The binder covers a surface where helices, strands and loops meet on a helix-turn-helix domain-containing protein from Rhodobacterales. The binder is a nanobody, numbered sequentially along its chain rather than by an antibody scheme.

Target sequence: MPKLNRFEWLKAVLQSADLNSSTKAVASALSVQFANDKTGQLNPSLKTLDEFLAGMSLATIKRCLKQLVEFGWLFRSEGRGAGNHTEYDFRAPAKIIPFRPKK

Starting nanobody: QVQLQESGGGLVQAGGSLRLSCAASGHSFGNYGMGWFRQAPGKEREFVGAISFGGRSTSYADSVKDRFTISRDNAKNTVYLEMNNLKPEDTAVYYCAADFLGDYGDIEEDEVDYWGQGTQVTVSS

A model of the two together, with the target as the first chain:
């Protein structure tokens, strides 16, 4: 999947019919607050996200991140070195358009 | 989504070894940090160890450090707990746990997404 500029990515996320509003809020936090344009890093912990997203439970944040990964908006990898934080990349989901032959 | 099934438990003499396995069914196993918890009779369930979703990082409770080793084989959707130099205080039901975004060493019991049914390990003196 090609990488996107974080703001182009967020616009596409917000326009998705597959994602709920809480998931779009989490995506907004990732794009606006935690993406580092200088390093390309995106690696907030769940605790860091929870502290930033006041009023959203940790369980809800976790489900939202799962939705973003499952729908192809995020890719996960392990961080290098000490800390061992999850690294994320912004992705555009594969547009799989199921074709069902009419019979 | 993810179903977990432990195996390999049993009775072993103190000083002995056992290898527990946890087979996962379902997709996306490679996106889960995996862990082991245990519950002795009359005690609360406690953390034993965890391994990151890619397998590069592990953490352990102090009580089992240097004796237990956790590993995973993402091609087989399986996580393992190698238990060496077993002691009577290791007697417990051992549970496999999956935590979607759990960081290394940061799996809390209430953050676990899926639990196995448990396998009994009994260490005789």
């Amino acid at each position: 999947m090609p990488k996107l500029n974080r703001f182009e990515w967020l616009k596409a996320v917000l326009q998705s019919a597959d994602l709920n509003s809480s998931t779009k809020a989490v995506a907004s936090a990732l794009s606006v607050q935690f993406a580092n344009d200088k390093t390309g890093q995106l690696n907030p912990s769940l605790k860091t996200l929870d502290e930033f997203l006041a009023g959203m439970s940790l369980a809800t944040i976790k489900r939202c991140l799962k939705q973003l990964v499952e729908f192809g908006w995020l890719f996960r990898s392990e961080g290098r070195g000490a800390g061992n934080h999850t690294e994320y990349d912004f992705r555009a989901p594969a547009k799989i358009i199921p074709f069902r032959p009419k019979k | 989504q993810v179903q977990l099934q432990e195996s390999g438990g049993g009775l072993v003499q103190a000083g002995g070894s056992l290898r527990l396995s946890c087979a996962a069914s379902g997709h996306s196993f490679g996106n889960y940090g995996m862990g082991w918890f245990r519950q002795a009779p009359g005690k609360e369930r406690e953390f034993v160890g965890a391994i990151s979703f890619g397998g590069r990082s592990t953490s352990y409770a102090d009580s089992v450090k240097d004796r237990f080793t956790i590993s995973r084989d993402n091609a087989k959707n399986t996580v393992y707990l190698e238990m060496n130099n077993l002691k009577p205080e290791d007697t417990a039901v051992y549970y496999c746990a999956a935590d979607f975004l759990g960081d290394y060493g940061d799996i809390e019991e209430d953050e676990v997404d899926y639990w196995g049914q448990g396998t009994q390990v009994t260490v005789s003196s």

Every structure and binding outcome here is computed, and none is measured. Each variant is made from the best design so far, the incumbent, and compared with it. The first incumbent is the starting nanobody, which has no reliable modelled position on the target.

Does predicted binding increase, decrease or stay unchanged with S52R/G55S/F100L? The nanobody's S52 and G55 lie in CDR2 and F100 in CDR3, none with known contacts.

Result: It decreases. The variant also lacks a reliable position, so contacts cannot explain the decline.

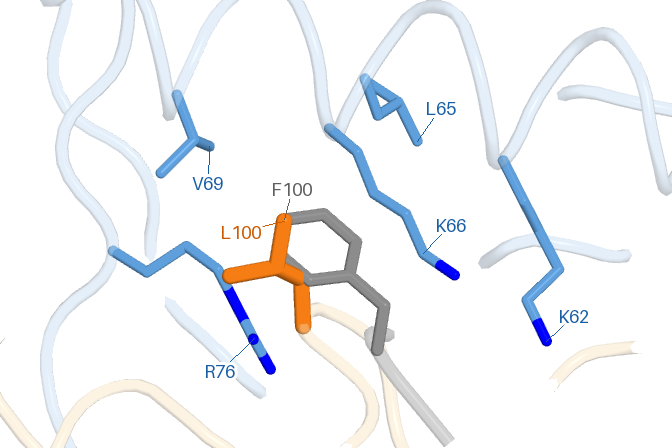
F100L beside target K62, L65, K66, V69 and R76, with the old side chain gray, the new one orange and target residues blue. Throughout, dashed lines are the polar contacts of just the one model drawn; the description keeps to bonds found in a majority of the models.

Is gain, loss or no change predicted from F53H/G55H? Neither CDR2 residue has an established partner.

Result: Loss. The nanobody remains unplaced, and the effects of the two histidines cannot be separated.

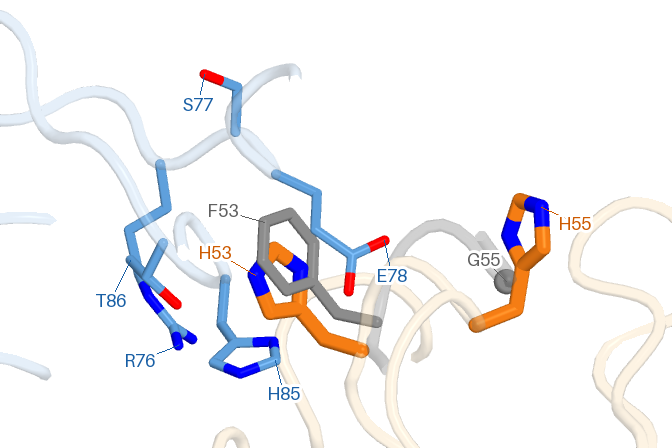
F53H/G55H near target R76, S77, E78, H85 and T86.

Would G102D be worth keeping for predicted binding? This CDR3 glycine has no known contacts.

Result: Yes, predicted binding improves, and the variant becomes the incumbent. The complex now has a well-defined arrangement, with D102 resting against target S45 and L46 and hydrogen bonding to the L46 backbone. A carboxylate suits an exposed backbone NH, so it probably anchors CDR3, and replacing glycine may also stiffen the loop.

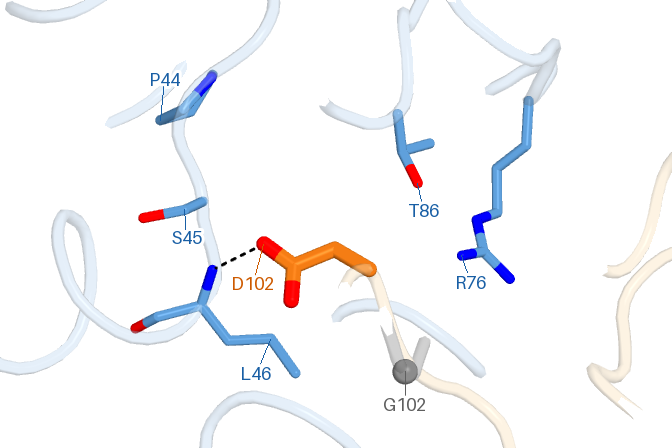
G102D with target P44, S45, L46, R76 and T86.

How should the predicted effect of F53Y/G54S be classified? In CDR2, F53 lies against target R76, S77, E78 and T86, while the G54 backbone hydrogen bonds to E78.

Result: Decreased. The binding arrangement becomes uncertain. Either added hydroxyl group could disturb the loop's fit against the target's strand.

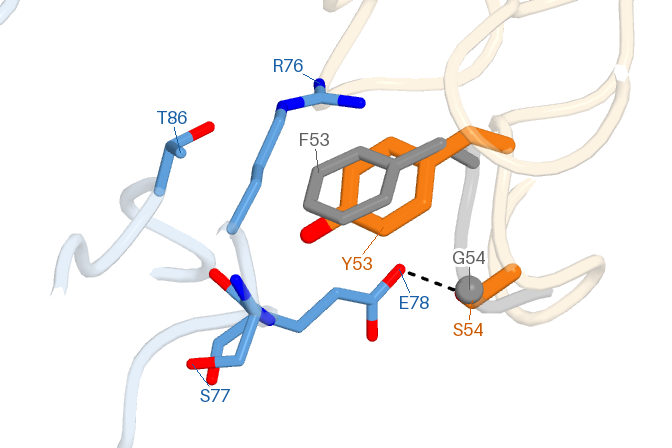
F53Y/G54S with target R76, S77, E78 and T86.

Is G54S alone a predicted gain, a loss or no change? It replaces the glycine whose backbone bonds to target E78.

Result: Loss, again without a dependable placement. Serine is enough to hurt this incumbent, so the previous decline need not come from tyrosine. Glycine's flexibility may help this version of the loop reach E78.

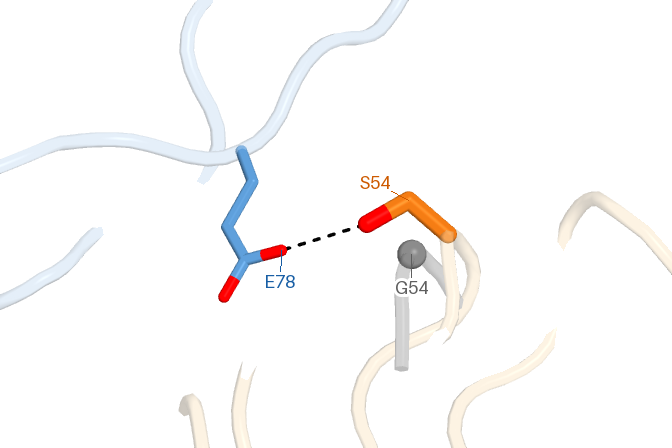
G54S beside target E78.

Would R56S/L101T/D113E be worth adopting? In CDR2, R56 touches target E78 and R80, bonds to E78 through its backbone and sits near R80's positive charge. In CDR3, the L101 backbone bonds to target R76, and D113 grazes K62.

Result: Yes, predicted binding improves, and all three mutations carry forward. S56 keeps the backbone bond and adds a side-chain bond to E78, while T101 still bonds to R76. E113 forms a salt bridge with target K66, as does the nanobody's E111 with K62, though F100 leaves target V69. Less repulsion and a longer acid's reach are plausible reasons, but no single mutation can take the credit.

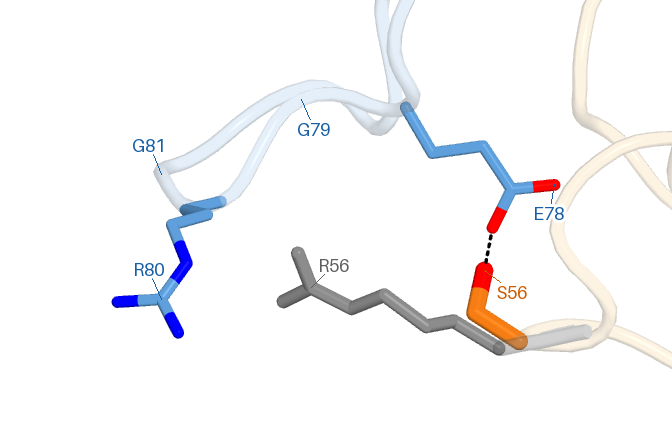
R56S with target E78, G79, R80 and G81.

Does T101Y/D102Y raise predicted binding, lower it or leave it unchanged? T101 bonds through its backbone to target R76, and D102 touches L46 and bonds to its backbone.

Result: It lowers it. No clear placement emerges. Adjacent aromatic rings may crowd this stretch, and the carboxylate that seemed to anchor it is gone.

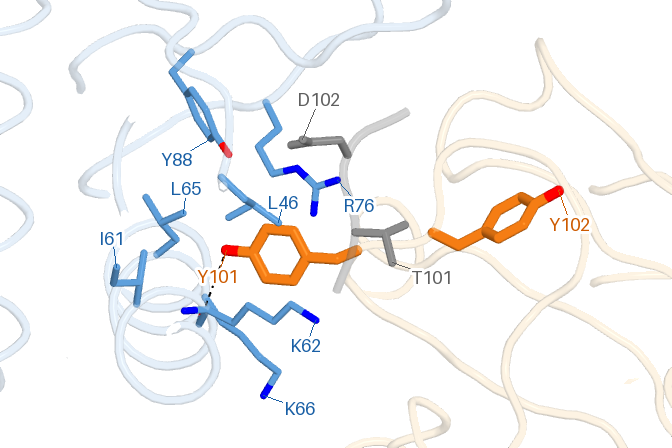
T101Y/D102Y with target L46, I61, K62, L65, K66, R76 and Y88.

Is gain, loss or no change expected from F100W? The CDR3 phenylalanine nestles among target K62, L65, K66 and R76.

Result: Essentially no change, so F100 stays. Tryptophan reaches target V69 and bonds through its backbone to K62, but leaves L65, and the nanobody's E111 loses its bridge to K62. The patch seems to accept either ring, with gains and losses offsetting each other.

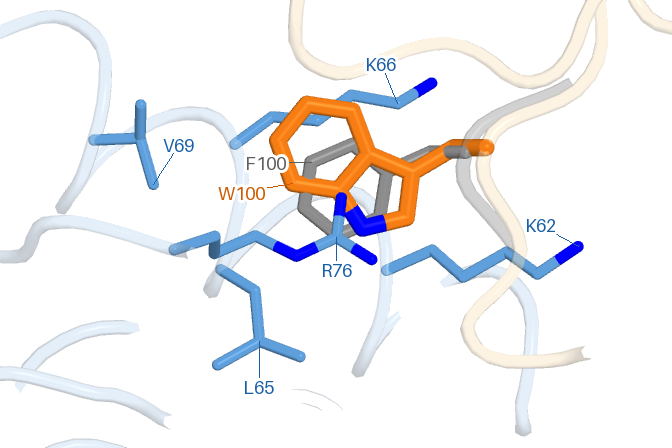
F100W with target K62, L65, K66, V69 and R76.

If D99S/D102G were adopted, would it be worth keeping? In CDR3, D99 makes a salt bridge with target K62, and D102 holds the L46 backbone.

Result: No, predicted binding declines. Neither new residue keeps a stable contact, F100 leaves target K62, and T101 loses its bond to R76. The nanobody's D103 instead bonds to target T86, and Y104 meets L46. Without both acids, CDR3 apparently slips into a less favorable position.

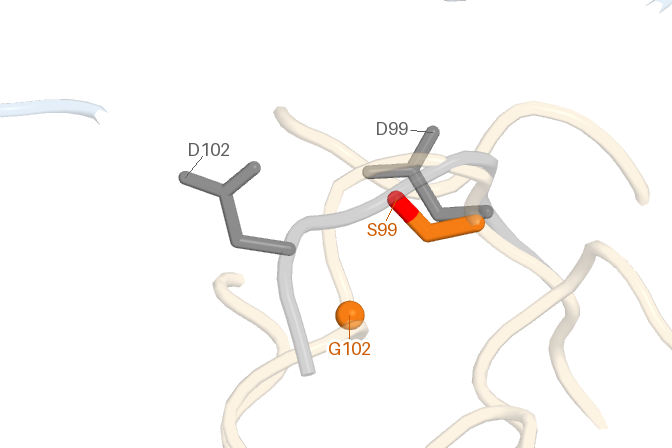
D99S/D102G, with the old binder laid onto the new pose and no target residue close enough to draw.

Is predicted binding increased, decreased or unchanged by S52A/G54E/G55F? All three CDR2 residues hydrogen bond to target E78, the glycines through their backbones.

Result: Greatly decreased. The nanobody no longer settles in a clear position. Likely costs include the missing serine hydroxyl, a new negative charge beside E78 and a bulky ring in a tight turn.

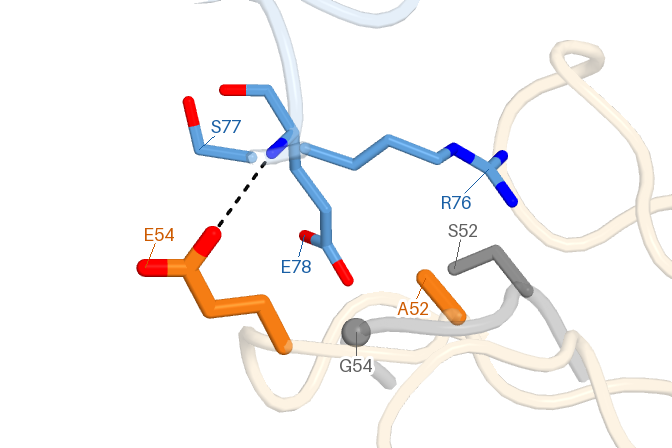
S52A and G54E with target R76, S77 and E78.

Gain, loss or no change in the prediction for S28T? This CDR1 serine only brushes target V69 and E70.

Result: No real change, and S28 stays. Threonine makes no lasting contact, although the nanobody's D102 now touches target S45. Position 28 is probably too peripheral for an extra methyl group to matter.

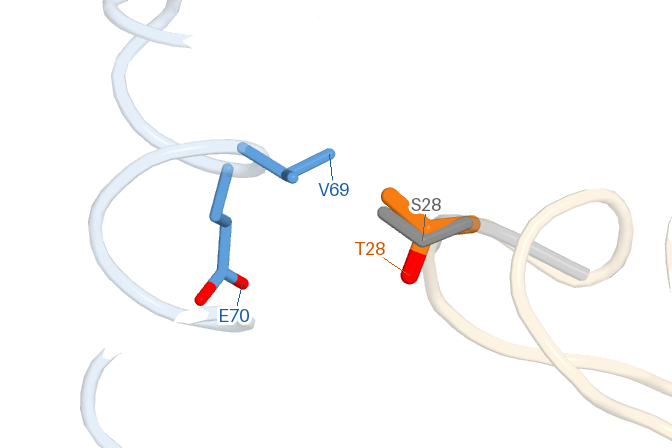
S28T near target V69 and E70.

Would F53R/G54A be worth keeping? F53 rests on target R76, S77, E78 and T86, and both F53 and G54 bond to E78 through their backbones.

Result: No, predicted binding falls sharply, and the placement becomes unreliable. Arginine gives up the flat ring and may repel target R76, though alanine could contribute too.

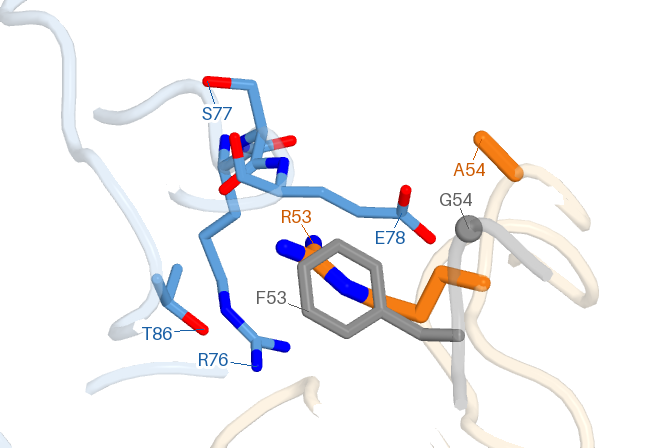
F53R/G54A with target R76, S77, E78 and T86.

How is the predicted effect of G54V/D103Y best classified? The G54 backbone bonds to target E78, which D103 in CDR3 also touches.

Result: Decreased, although the complex stays well defined. V54 leans on E78 without the backbone bond, and the nanobody's S56 loses its own backbone bond there. Y103 touches target H85, and D102 meets S45. The new packing may not make up for the lost polar contacts.

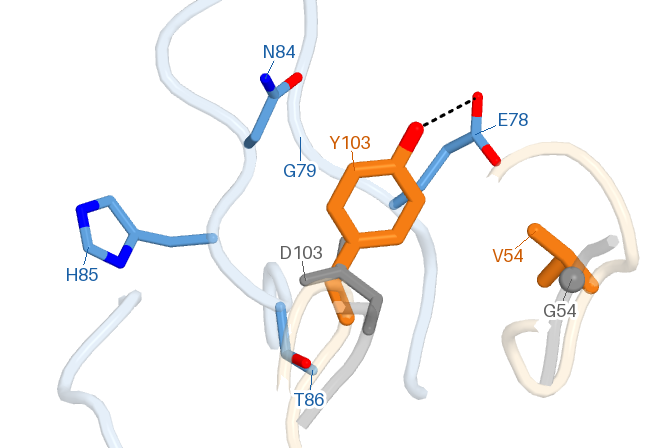
G54V/D103Y with target E78, G79, N84, H85 and T86.

Is D102E a predicted gain, a loss or no change? The aspartate touches target L46 and bonds to its backbone.

Result: Loss. Glutamate keeps both interactions and also touches target S45, so the contacts do not explain the drop. The longer chain may cost more to hold in place.

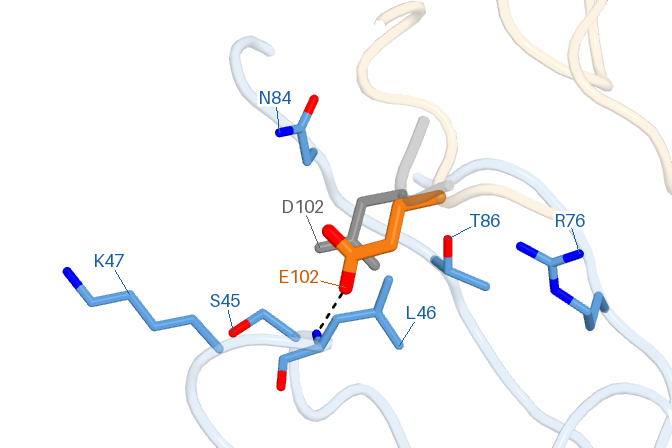
D102E with target S45, L46, K47, R76, N84 and T86.

Would G54S/D99E be worth adopting? The G54 backbone bonds to target E78, and D99 forms a salt bridge with K62.

Result: Yes, predicted binding improves greatly, and this is the new incumbent. E99 keeps the bridge, F100 adds a backbone bond to target K62, and D102 touches S45. S54 and S56 now pack against target E78, while the S52 bond, the S56 backbone bond and F53's packing there disappear.

The longer acid may let CDR3 sit better. However, D99E is never tested alone, and G54S hurts an earlier incumbent, so the benefit may depend on the combination or on the mutations adopted in between.

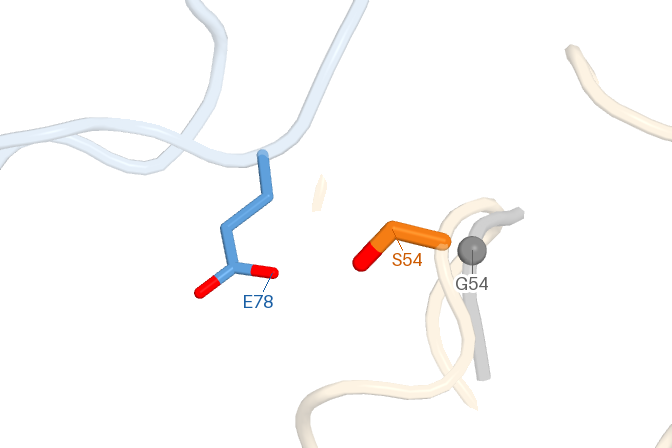
G54S beside target E78.

Does predicted binding rise, fall or hold with T101L/E113D? The T101 backbone bonds to target R76, and E113 forms a salt bridge with K66.

Result: It falls steeply, with no trustworthy placement. Aspartate may fall short of K66, or leucine may fit the loop less well. Both residues belong to an earlier, well-placed incumbent, so their cost probably depends on context.

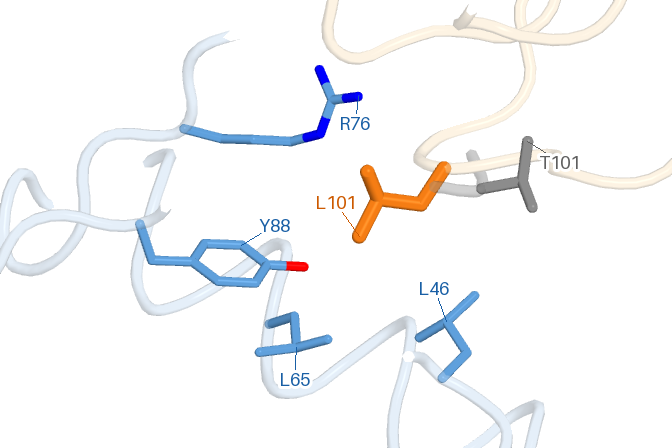
T101L with target L46, L65, R76 and Y88.

Is gain, loss or no change predicted from D102S/Y104K? D102 touches target S45 and L46 and bonds to the L46 backbone and T86. Its CDR3 neighbor Y104 just skims S45 and H85.

Result: A large loss, leaving the arrangement uncertain. Serine probably cannot replace the carboxylate's bonding, and lysine adds positive charge near an already basic surface.

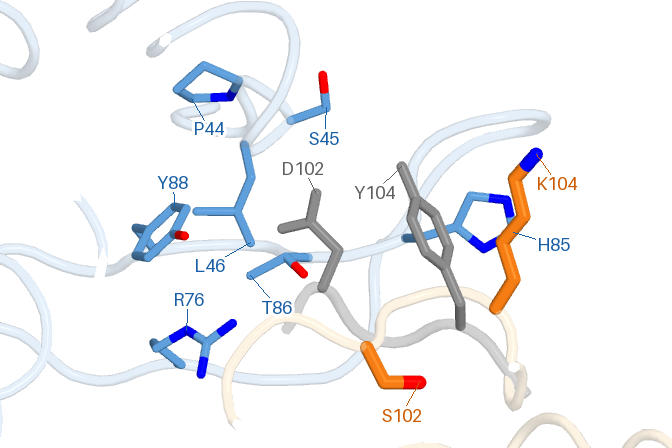
D102S/Y104K laid onto the earlier design's pose, with target P44, S45, L46, R76, H85, T86 and Y88.

If F53A/S54T were adopted, would it be worth keeping? F53 lies on target R76, S77 and T86, and S54 sits against E78.

Result: No, predicted binding drops heavily, and the nanobody has no clear position. Removing the ring likely costs packing, while threonine's branch may strain the turn.

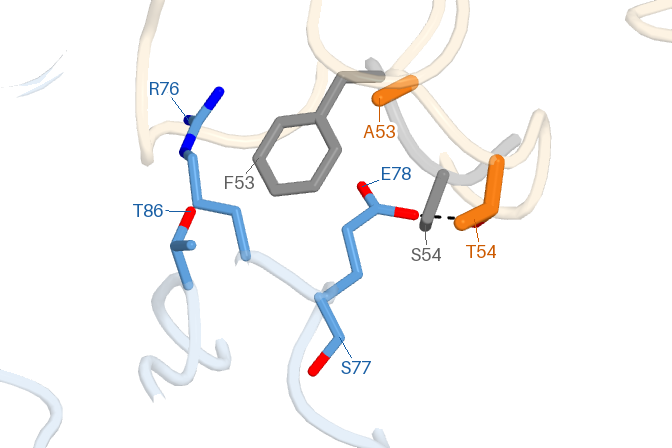
F53A/S54T with target R76, S77, E78 and T86.

The best design overall carries G54S/R56S/D99E/L101T/G102D/D113E. It has a confidently modelled interface and far better predicted binding than the start.

Final nanobody: QVQLQESGGGLVQAGGSLRLSCAASGHSFGNYGMGWFRQAPGKEREFVGAISFSGSSTSYADSVKDRFTISRDNAKNTVYLEMNNLKPEDTAVYYCAAEFTDDYGDIEEDEVEYWGQGTQVTVSS

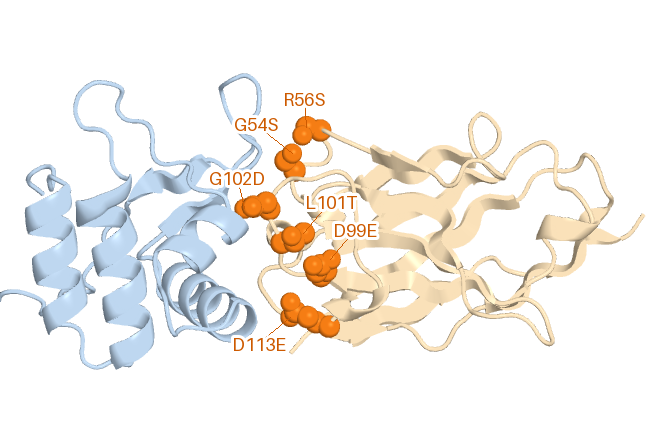
The whole final complex, with the target pale blue, the binder pale orange and side chains that differ from the start as orange spheres.

What does this target want from a binder? The predictions favor an acidic CDR3 around an aromatic residue. Glutamates at binder positions 99 and 113 pair with target K62 and K66. F100 packs among those lysines, L65 and R76, with tryptophan faring about as well. Position 102 favors aspartate, which bonds to the target's L46 backbone and T86 and outperforms both glycine and glutamate. Backbone bonds from the binder's N31 and T101 to R76, and from D103 to T86, add support, as does Y32 resting on K66.

In CDR2, the predictions favor phenylalanine at 53 against target R76, S77 and T86, and small residues at 54 and 56 beside E78, with serine at 54 favored only in the company of E99 and the earlier changes. They argue against removing the CDR3 acids, crowding the CDR2 turn, replacing F53 or placing positive charges near the target's arginines, although most of these warnings come from mutations tested together.